Working through mutations in a minibinder against a DUF2325 domain protein

The target is a DUF2325 domain-containing protein from an unclassified Clostridium; the chain used may be one domain of it.

Target sequence: MKKAIVAKRITIVGGNENWVKKLRQEFLNWKFVSASVSSAVDNMSILKAERVILFTDTLGHSNYYKFMQTIQSHHIPFSFLHGVNIERNIIQIYDDIFENK

The site is a loop running from Thr56 to Ser62, the helix after it from Tyr64 to Gln72, and a strand from Phe78 to Leu81. It mixes exposed backbone, aromatic rings and greasy side chains, with a few polar groups at the edges.

The binder is a 93-residue minibinder that meets this site with a five-stranded sheet.

Starting binder: GIEELIKLAKKALIEGMKGTGLVSPEAILKSPVTEILVEYDKNGNPKALIIYLEIDGEEYIALVAVDKEENKIPIFVVYRNAIVASKTFPIKQ

Computed backbone of the complex, before any changes:
């Protein structure tokens, strides 16, 4: 599963610090965006993504609506994920990309 | 407050699902909030919400933000990784 998605352009929004650190080490093509910072670089990461993953564990941050506006206007595929199990999250990302959920 | 923002999210969902036949306005209005995540500003006012609704056994997720700079309340409702409603309301005094 990891090999199938390692080359994909995935943008991760939010997430637990420990997960993000582990994901950065394994998925060098992925982009990681903080839910608390909005910038032109972050918008480009979303626009170029094959799929945007939004972690809902970040409490109701106001920047999420701006990311959703970009996703909606450009029809970018996205998934909401939650929870702390990195292996289950990787399986879900794979399923969302390849099983059209 | 929070209760009014929940009502706006339900209003947005009713408008977005109108004519789809998937959910009724009555089911949406009566739907319980199963979880809510609230971010507050420094004055203790709600700034952003993630609202989980259960409608007919299915999970809907509403994203609500209060943008005081642009005087608007943008709302998105998500069902099964798709935006099913999107509406922006003005902030009332």
């Amino acid at each position: 599963m990891k090999k199938a998605i390692v080359a994909k352009r995935i943008t991760i929004v939010g997430g637990n610090e420990n997960w993000v650190k582990k994901l950065r080490q394994e998925f060098l093509n992925w982009k990681f965006v903080s839910a608390s910072v909005s910038s032109a670089v972050d918008n480009m990461s979303i626009l170029k993504a094959e799929r945007v993953i939004l972690f809902t564990d970040t409490l109701g941050h106001s920047n999420y609506y701006k990311f959703m506006q970009t996703i909606q206007s450009h029809h970018i595929p996205f998934s909401f994920l939650h929870g702390v199990n990195i292996e289950r999250n990787i399986i879900q990302i794979y399923d969302d990309i390849f099983e059209n959920k | 407050g929070i209760e009014e923002l929940i009502k706006l999210a339900k209003k947005a969902l009713i408008e977005g699902m109108k004519g789809t036949g998937l959910v009724s306005p009555e089911a949406i209005l009566k739907s319980p909030v199963t979880e809510i995540l609230v971010e507050y500003d420094k004055n203790g006012n709600p700034k952003a919400l993630i609202i989980y609704l259960e409608i007919d056994g299915e999970e809907y997720i509403a994203l609500v933000a209060v943008d005081k700079e642009e005087n608007k309340i943008p709302i998105f409702v998500v069902y099964r990784n798709a935006i099913v409603a999107s509406k922006t309301f003005p902030i009332k005094q």

At the start, the binder's Glu39 and Ala48 sit by the loop, Leu63, Phe76 and Ile83 lie against the helix, and Ile61 and Val78 cover the target's strand. Structures and verdicts alike are computed, not measured: each statement about binding is a prediction resting on how a modelled interface scores. "The parent" means the best design so far, and each variant is compared with it.

1. Problem: L49V/P74I changes a residue on strand 2 and swaps a proline on strand 4 for a branched, greasy side chain. Does either matter? Solution: The variant is about as likely to bind as the parent, by the model, so the parent stays. Residue 49 has no steady contact with the target before or after. Pro74 rests on the target's Tyr65, and Ile74 does the same, so one greasy contact probably stands in for another.

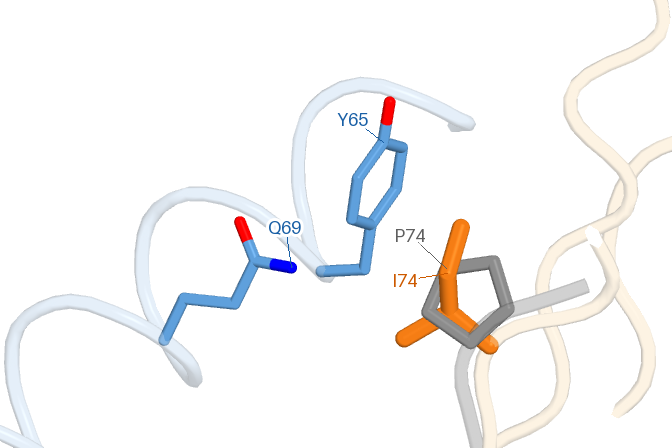
P74I on the binder, old side chain gray and new one orange, near the target's Tyr65 and Gln69 in blue. Throughout, dashed lines are the polar contacts of just the one model drawn; a bond that most other predictions lack is treated as absent in the text.

2. Problem: E39W/L49I/P74V/S86L puts four larger or greasier side chains on strands 1, 2, 4 and 5, among them a tryptophan in place of an acid. Can the site take them? Solution: Far less likely to bind, by the model, which finds no placement it trusts; the parent stays. Glu39 had hydrogen-bonded to the backbone of His61 and Ser62, and Ser86 to Gln72. Neither Trp39 nor Leu86 can be expected to replace those bonds through its side chain, but four mutations came together and the blame can't be divided.

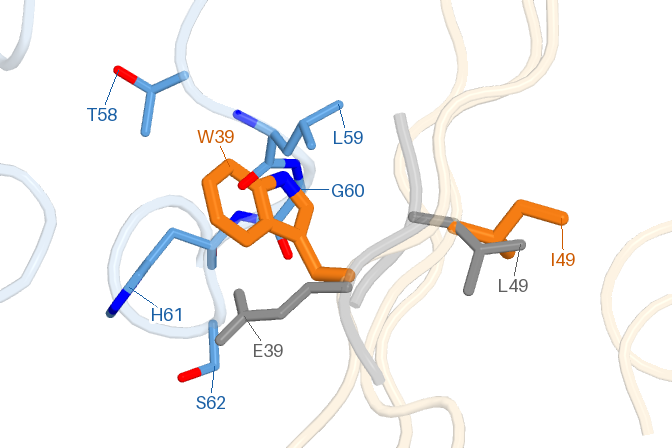
E39W and L49I, with the variant laid onto the earlier design's pose, near the target's Thr58, Leu59, Gly60, His61 and Ser62.

3. Problem: V78L adds a single carbon to a greasy side chain on strand 4. Is that a harmless change? Solution: It makes the binder much less likely to bind, by the model, and the parent stays. Val78 sits against the target's Phe78 and Phe80; with leucine, no reliable pose emerges. Greasiness is kept, so the added size is the likelier problem. This mutation was made alone, so the result belongs to it.

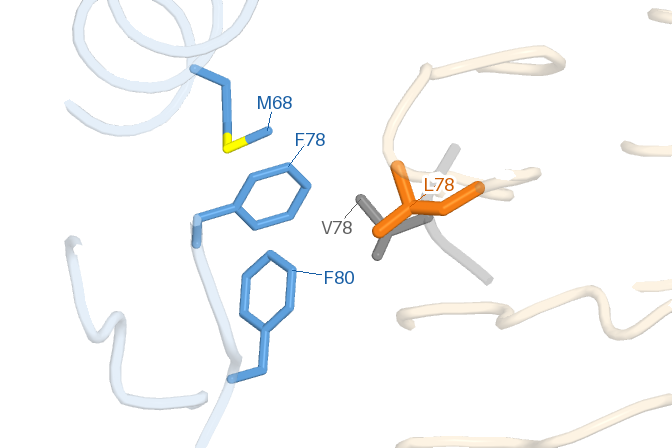
V78L near the target's Met68, Phe78 and Phe80.

4. Problem: I36L/I50F reshapes one greasy residue on strand 1 and puts an aromatic ring on strand 2. What does the ring do? Solution: The variant is more likely to bind, by the model, and becomes the parent. Ile50 made only slight contact with Thr56, whereas Phe50 lies against both Thr56 and Tyr64. A larger, aromatic surface plausibly suits this spot. Residue 36 has no steady contact either way, though its share in the gain isn't tested separately.

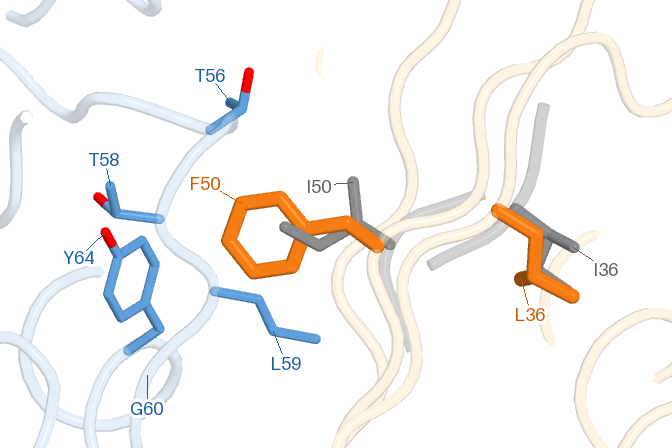
I50F and I36L near the target's Thr56, Thr58, Leu59, Gly60 and Tyr64.

5. Problem: V38F/K47E/I61V/V78M alters four positions on four strands: a bigger ring, a reversed charge, a trimmed side chain and a longer one. Does the interface absorb all that? Solution: No; binding becomes much less likely, by the model, and the parent is kept. In the parent, Ile61 covers Phe80, Val78 covers Phe78 and Phe80, Lys47 touches Ser62, and Val38 just grazes Leu59. No trustworthy pose replaces these contacts. Methionine at 78 may be too long, as leucine seemed to be, but the other three mutations could equally contribute.

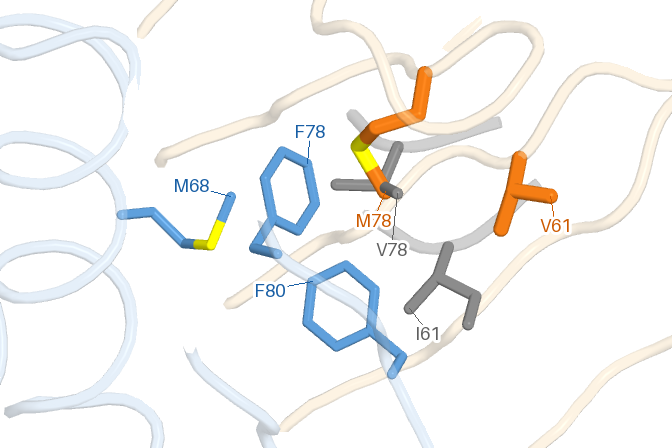
V78M and I61V near the target's Met68, Phe78 and Phe80.

6. Problem: N81D, made alone, turns a neutral loop residue into an acid. Is a negative charge welcome here? Solution: The variant is less likely to bind, by the model, so the parent stays. Asn81 sits on the target's Ser79, and Asp81 keeps that contact while gaining a salt bridge with Arg51. But it also brings its charge close to the target's Asp96, and this repulsion may outweigh the new attraction. The binder's Glu39 also loses its contact with His61.

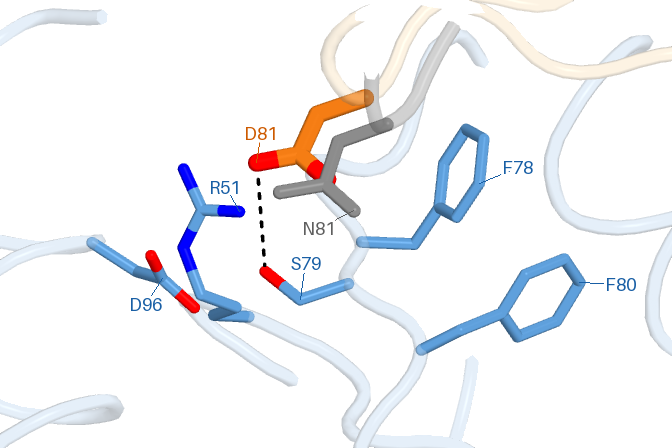
N81D near the target's Arg51, Phe78, Ser79, Phe80 and Asp96.

7. Problem: E39A/F76K removes an acid from strand 1 and replaces a ring on strand 4 with a charged chain. How much rests on these two? Solution: The variant is much less likely to bind, by the model, and the parent stays. Phe76 spans the helix, touching Tyr65, Met68, Gln69 and Gln72, while Glu39 bonds to the backbone of His61. The model finds no dependable pose without them. Losing a broad aromatic surface is a plausible cause, though the two mutations aren't separated.

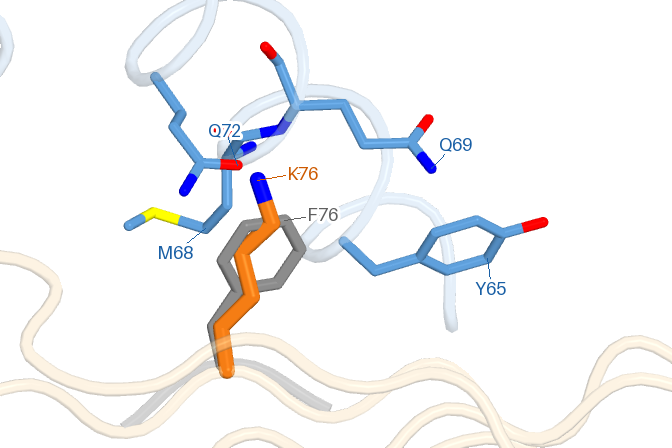
F76K, with the variant laid onto the earlier design's pose, near the target's Tyr65, Met68, Gln69 and Gln72.

8. Problem: I83H, a lone mutation on strand 5, trades a greasy side chain for a polar ring. Can histidine do the same job? Solution: Apparently not: binding is much less likely, by the model, and the parent holds. Ile83 nestles among Met68, Gln72 and Phe78 of the target, and the pose is no longer reliable with His83. A polar ring is probably a poor match for a largely greasy setting.

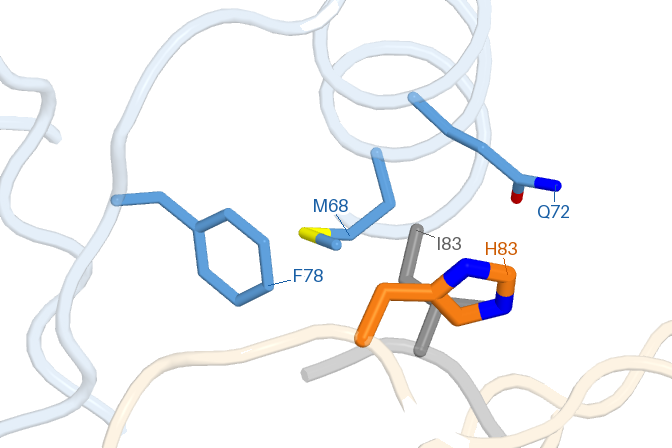
I83H near the target's Met68, Gln72 and Phe78.

9. Problem: D67T/N81S shortens one polar residue on strand 3 and another in the loop before strand 5. Are small polar stand-ins enough? Solution: The prediction is a large drop in the likelihood of binding, and the parent remains. Asp67 had hydrogen-bonded to Tyr65, and Asn81 had rested on Ser79. The smaller side chains may reach less far, but with no dependable pose and two mutations at once, neither can be singled out.

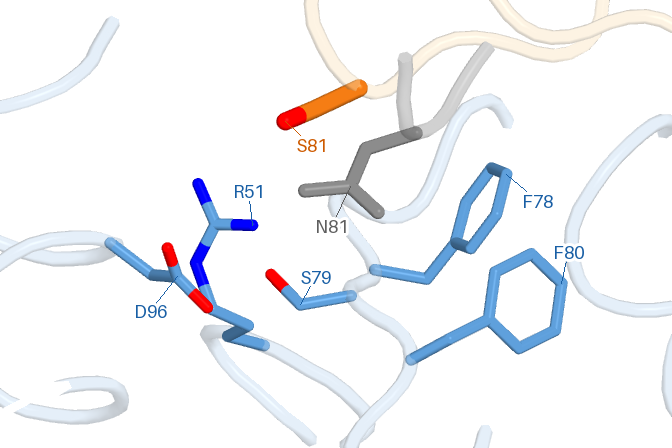
N81S near the target's Arg51, Phe78, Ser79, Phe80 and Asp96.

10. Problem: E39L/V78L places leucine at two contact positions, replacing an acid on strand 1 and a valine on strand 4. Does extra grease help? Solution: This variant is far less likely to bind, by the model, and the parent stays. Leu39 has no side-chain group to bond to the backbone of His61, as Glu39 did. V78L was already damaging by itself in the starting design, so it may be enough to explain the result, leaving the effect of E39L unknown.

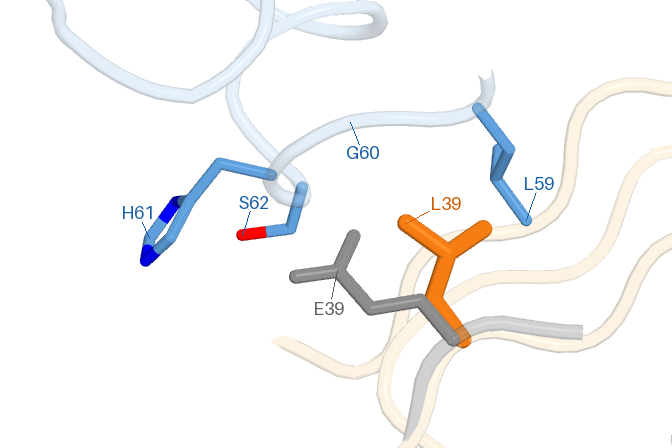
E39L, with the variant laid onto the earlier design's pose, near the target's Leu59, Gly60, His61 and Ser62.

11. Problem: A48Q, made alone, replaces a tiny residue on strand 2 with a longer polar one. Is there something for it to reach? Solution: Yes; the variant is more likely to bind, by the model, and is the new parent. Ala48 touched only Ser62, while Gln48 touches Ser62 and Tyr64. Nearby, Glu39 gains a hydrogen bond to Ser62, and Phe50 now meets Phe80. The longer side chain probably fills space that alanine left open.

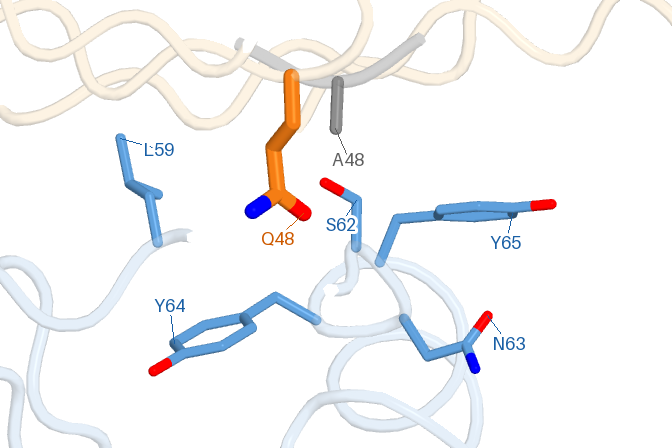
A48Q near the target's Leu59, Ser62, Asn63, Tyr64 and Tyr65.

12. Problem: E39D/R80L shortens the strand 1 acid by one carbon and removes a positive charge from a loop. Is the acid's length critical? Solution: The two designs come out about level, by the model, so the parent stays. Asp39 gives up contact with Leu59 and His61, yet still hydrogen-bonds to Ser62 and to the backbone of Gly60 and Ser62. Keeping the acid may be what preserves binding. Residue 80 has no steady contact in either design.

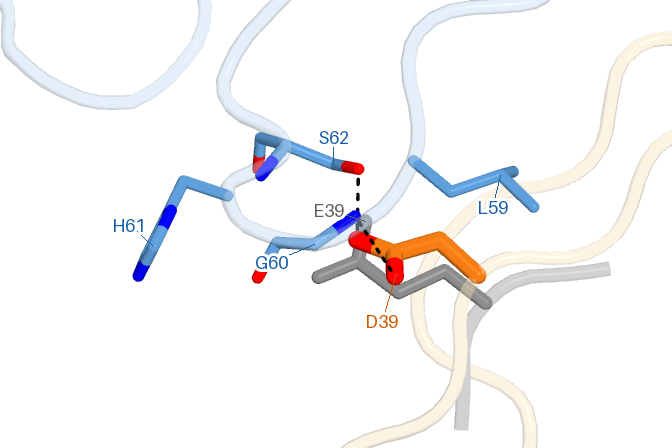
E39D near the target's Leu59, Gly60, His61 and Ser62.

13. Problem: K47L/P74K takes a lysine away from strand 2 and puts one on strand 4. What does the exchange do? Solution: It makes the binder more likely to bind, by the model, and the variant becomes the parent. Lys74 still lies on Tyr65, as proline did, and Leu47 drops a faint touch on Ser62. Elsewhere, Leu37 and Gln48 reach Leu59 and Gln48 bonds to the backbone of Ser62, while Glu39 loses contacts with His61 and Ser62. These mixed shifts don't show which mutation helps.

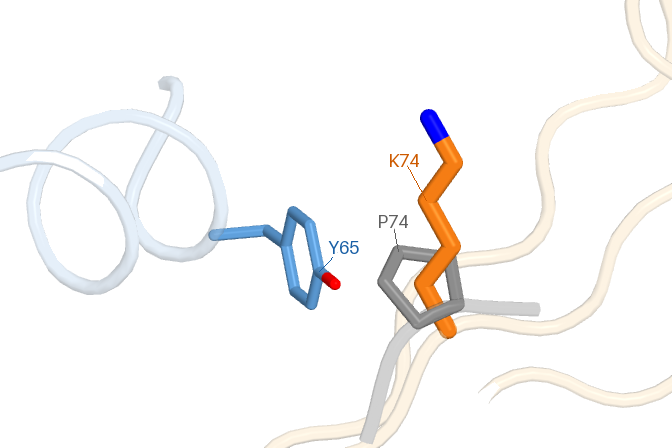
P74K near the target's Tyr65.

14. Problem: L37Q/S86T makes strand 1 more polar and adds a little bulk on strand 5. Does polarity cost anything at 37? Solution: The variant is about as likely to bind as the parent, by the model, and the parent stays. Gln37 keeps Leu37's contacts with Asp57 and Leu59, and Thr86 gains a hydrogen bond to Gln72 where Ser86 had only a light touch. The spot near Asp57 seems to accept a polar side chain.

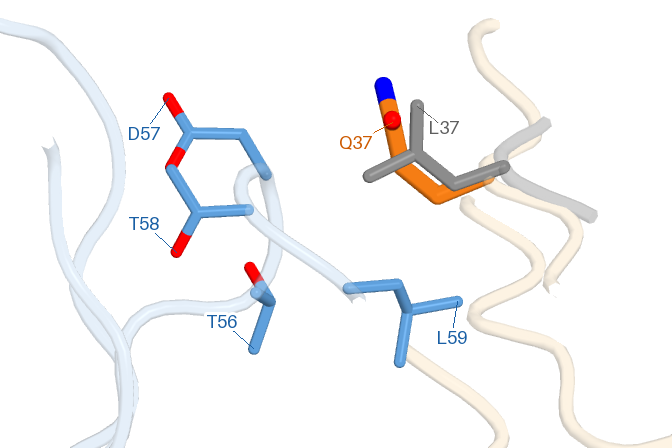
L37Q near the target's Thr56, Asp57, Thr58 and Leu59.

15. Problem: E35R/L37N/N45D/S86K brings in new charged and polar groups, two on strand 1, one in a loop and one on strand 5. Do they find partners? Solution: Three do, and the variant is more likely to bind, by the model, so it becomes the parent. Arg35 hydrogen-bonds to His82 and lies against it, Asn37 bonds to the backbone of Thr56, and Lys86 bonds to Gln72. Asp45 touches nothing steadily. Some bonds are lost, including Glu59's to His82. The new polar contacts plausibly help, but their shares are unknown.

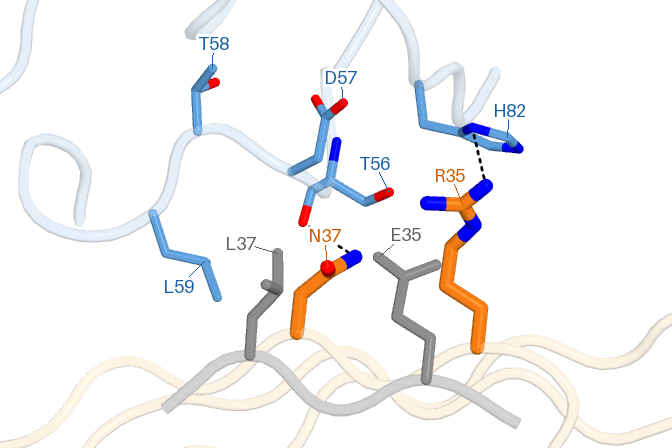
L37N and E35R near the target's Thr56, Asp57, Thr58, Leu59 and His82.

16. Problem: R35N/F50G cuts down an arginine on strand 1 and strips the ring from strand 2. Can the neighbors make up for it? Solution: Binding becomes much less likely, by the model, and the parent stays. Asn35 loses His82 altogether. Phe50 had covered Thr56, Leu59, Tyr64 and Phe80, whereas Gly50 only brushes Leu59 and Gly60. Glu39 picks up contacts with His61 and Ser62, evidently not enough. The lost aromatic surface is a likely factor, though both mutations remove contacts.

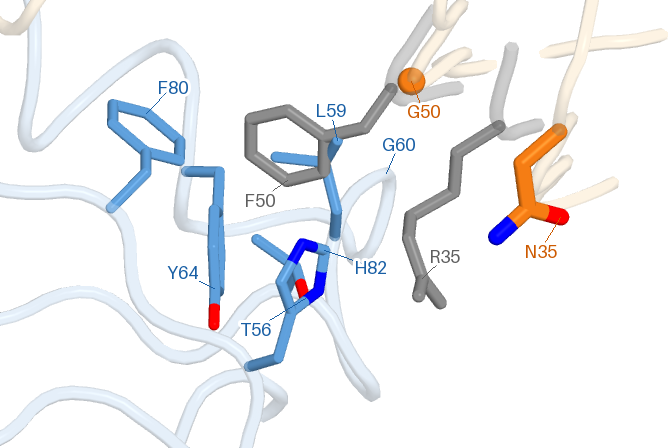
F50G and R35N near the target's Thr56, Leu59, Gly60, Tyr64, Phe80 and His82.

17. Problem: F76A/N81L shrinks the strand 4 ring to a methyl group and makes the loop residue greasy. Does the interface survive? Solution: The model says binding is far less likely, with no pose to rely on, and the parent is kept. Phe76 had touched Tyr65, Met68, Gln69 and Gln72, more than alanine is big enough to cover. Leu81 also gives up a polar group beside Ser79, so the cause may be shared.

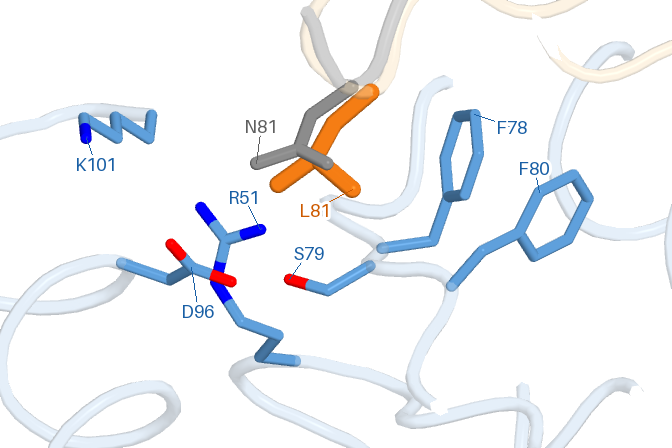
N81L, with the variant laid onto the earlier design's pose, near the target's Arg51, Phe78, Ser79, Phe80, Asp96 and Lys101.

18. Problem: F50L/I75M keeps both positions greasy but removes the ring at 50. Is grease alone sufficient? Solution: The variant is much less likely to bind, by the model, so the parent stays. Leu50 still meets Thr56, Leu59 and Phe80 but loses Tyr64, which may reflect the missing ring. Residue 75 barely meets Tyr65 in both designs. Arg35 even gains a salt bridge with Asp57, so the contacts alone don't account for so large a drop.

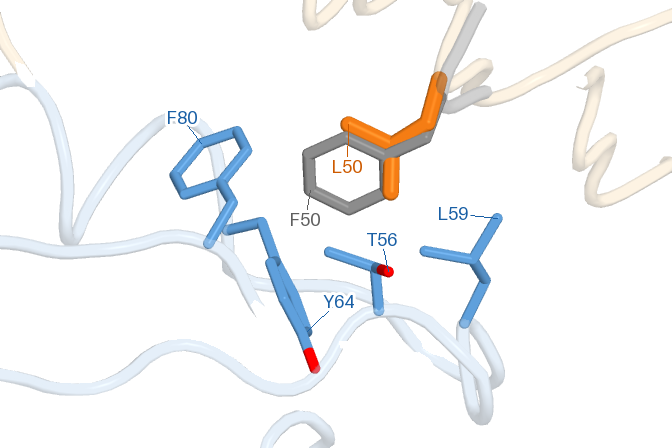
F50L near the target's Thr56, Leu59, Tyr64 and Phe80.

19. Problem: Y52V/L63M/I75V/K86R removes a tyrosine from strand 2 and makes three milder swaps on strands 3, 4 and 5. Which contacts go? Solution: The variant is much less likely to bind, by the model, and the parent stays. Tyr52 had hydrogen-bonded to Thr56 and touched Thr56 and His82; Val52, with no ring or hydroxyl, holds neither. Met63 trades Tyr65 for Phe80, and Arg86 keeps the bond to Gln72. The loss of Tyr52 stands out, but isn't isolated.

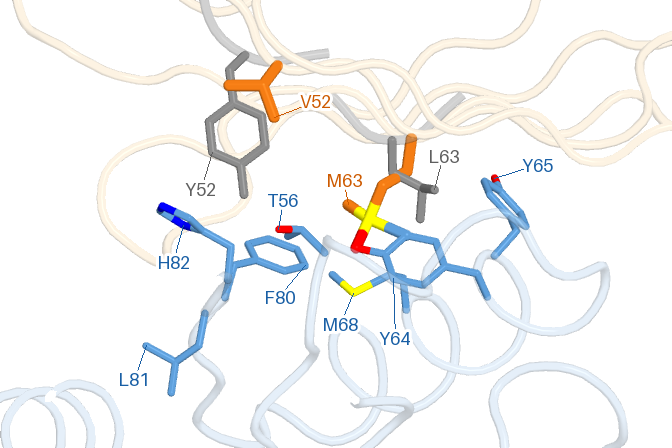
L63M and Y52V near the target's Thr56, Tyr64, Tyr65, Met68, Phe80, Leu81 and His82.

The best design overall is the variant carrying E35R/L37N/N45D/S86K, on top of the earlier gains I36L/I50F, A48Q and K47L/P74K. By the model, it is far more likely to bind than the starting binder.

Final binder: GIEELIKLAKKALIEGMKGTGLVSPEAILKSPVTRLNVEYDKNGDPLQLFIYLEIDGEEYIALVAVDKEENKIKIFVVYRNAIVAKKTFPIKQ

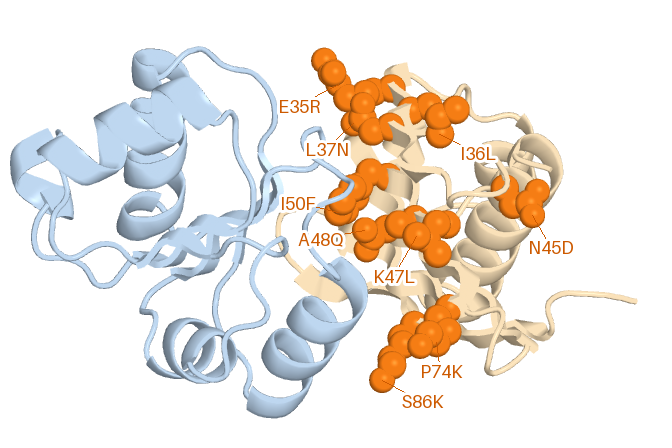
The whole final complex, target pale blue and binder pale orange, with the side chains that differ from the start as orange spheres.

What does this target want from a binder? Against its strand and helix, the predictions favor greasy side chains of a fitted size. Valine at 78 is best left alone: leucine fails by itself, and the variants with leucine or methionine among other mutations fail too. Isoleucine at 83 should not become histidine. Phenylalanine at 76 and 50 looks valuable, since every variant that removes either ring does far worse, though always with a second mutation present.

Along the loop, the predictions favor polar side chains that can reach the backbone or neighboring groups. Glutamine at 48 is the clearest gain, having been tested alone. An acid at 39 seems wise: aspartate holds level, while the variants with tryptophan, alanine or leucine fail in company. Arginine at 35, asparagine at 37 and lysine at 86 arrive together in a better design, so their separate worth is open. Tyrosine at 52 is worth keeping, with the same caution.

Asparagine at 81 is the safest choice seen. Aspartate alone is worse, perhaps because Asp96 is near, and serine and leucine appear only in failing combinations. Position 74 is more forgiving, as proline, isoleucine and lysine all can rest on Tyr65. Above all, avoid extra bulk at 78, polarity at 83 and a new negative charge at 81.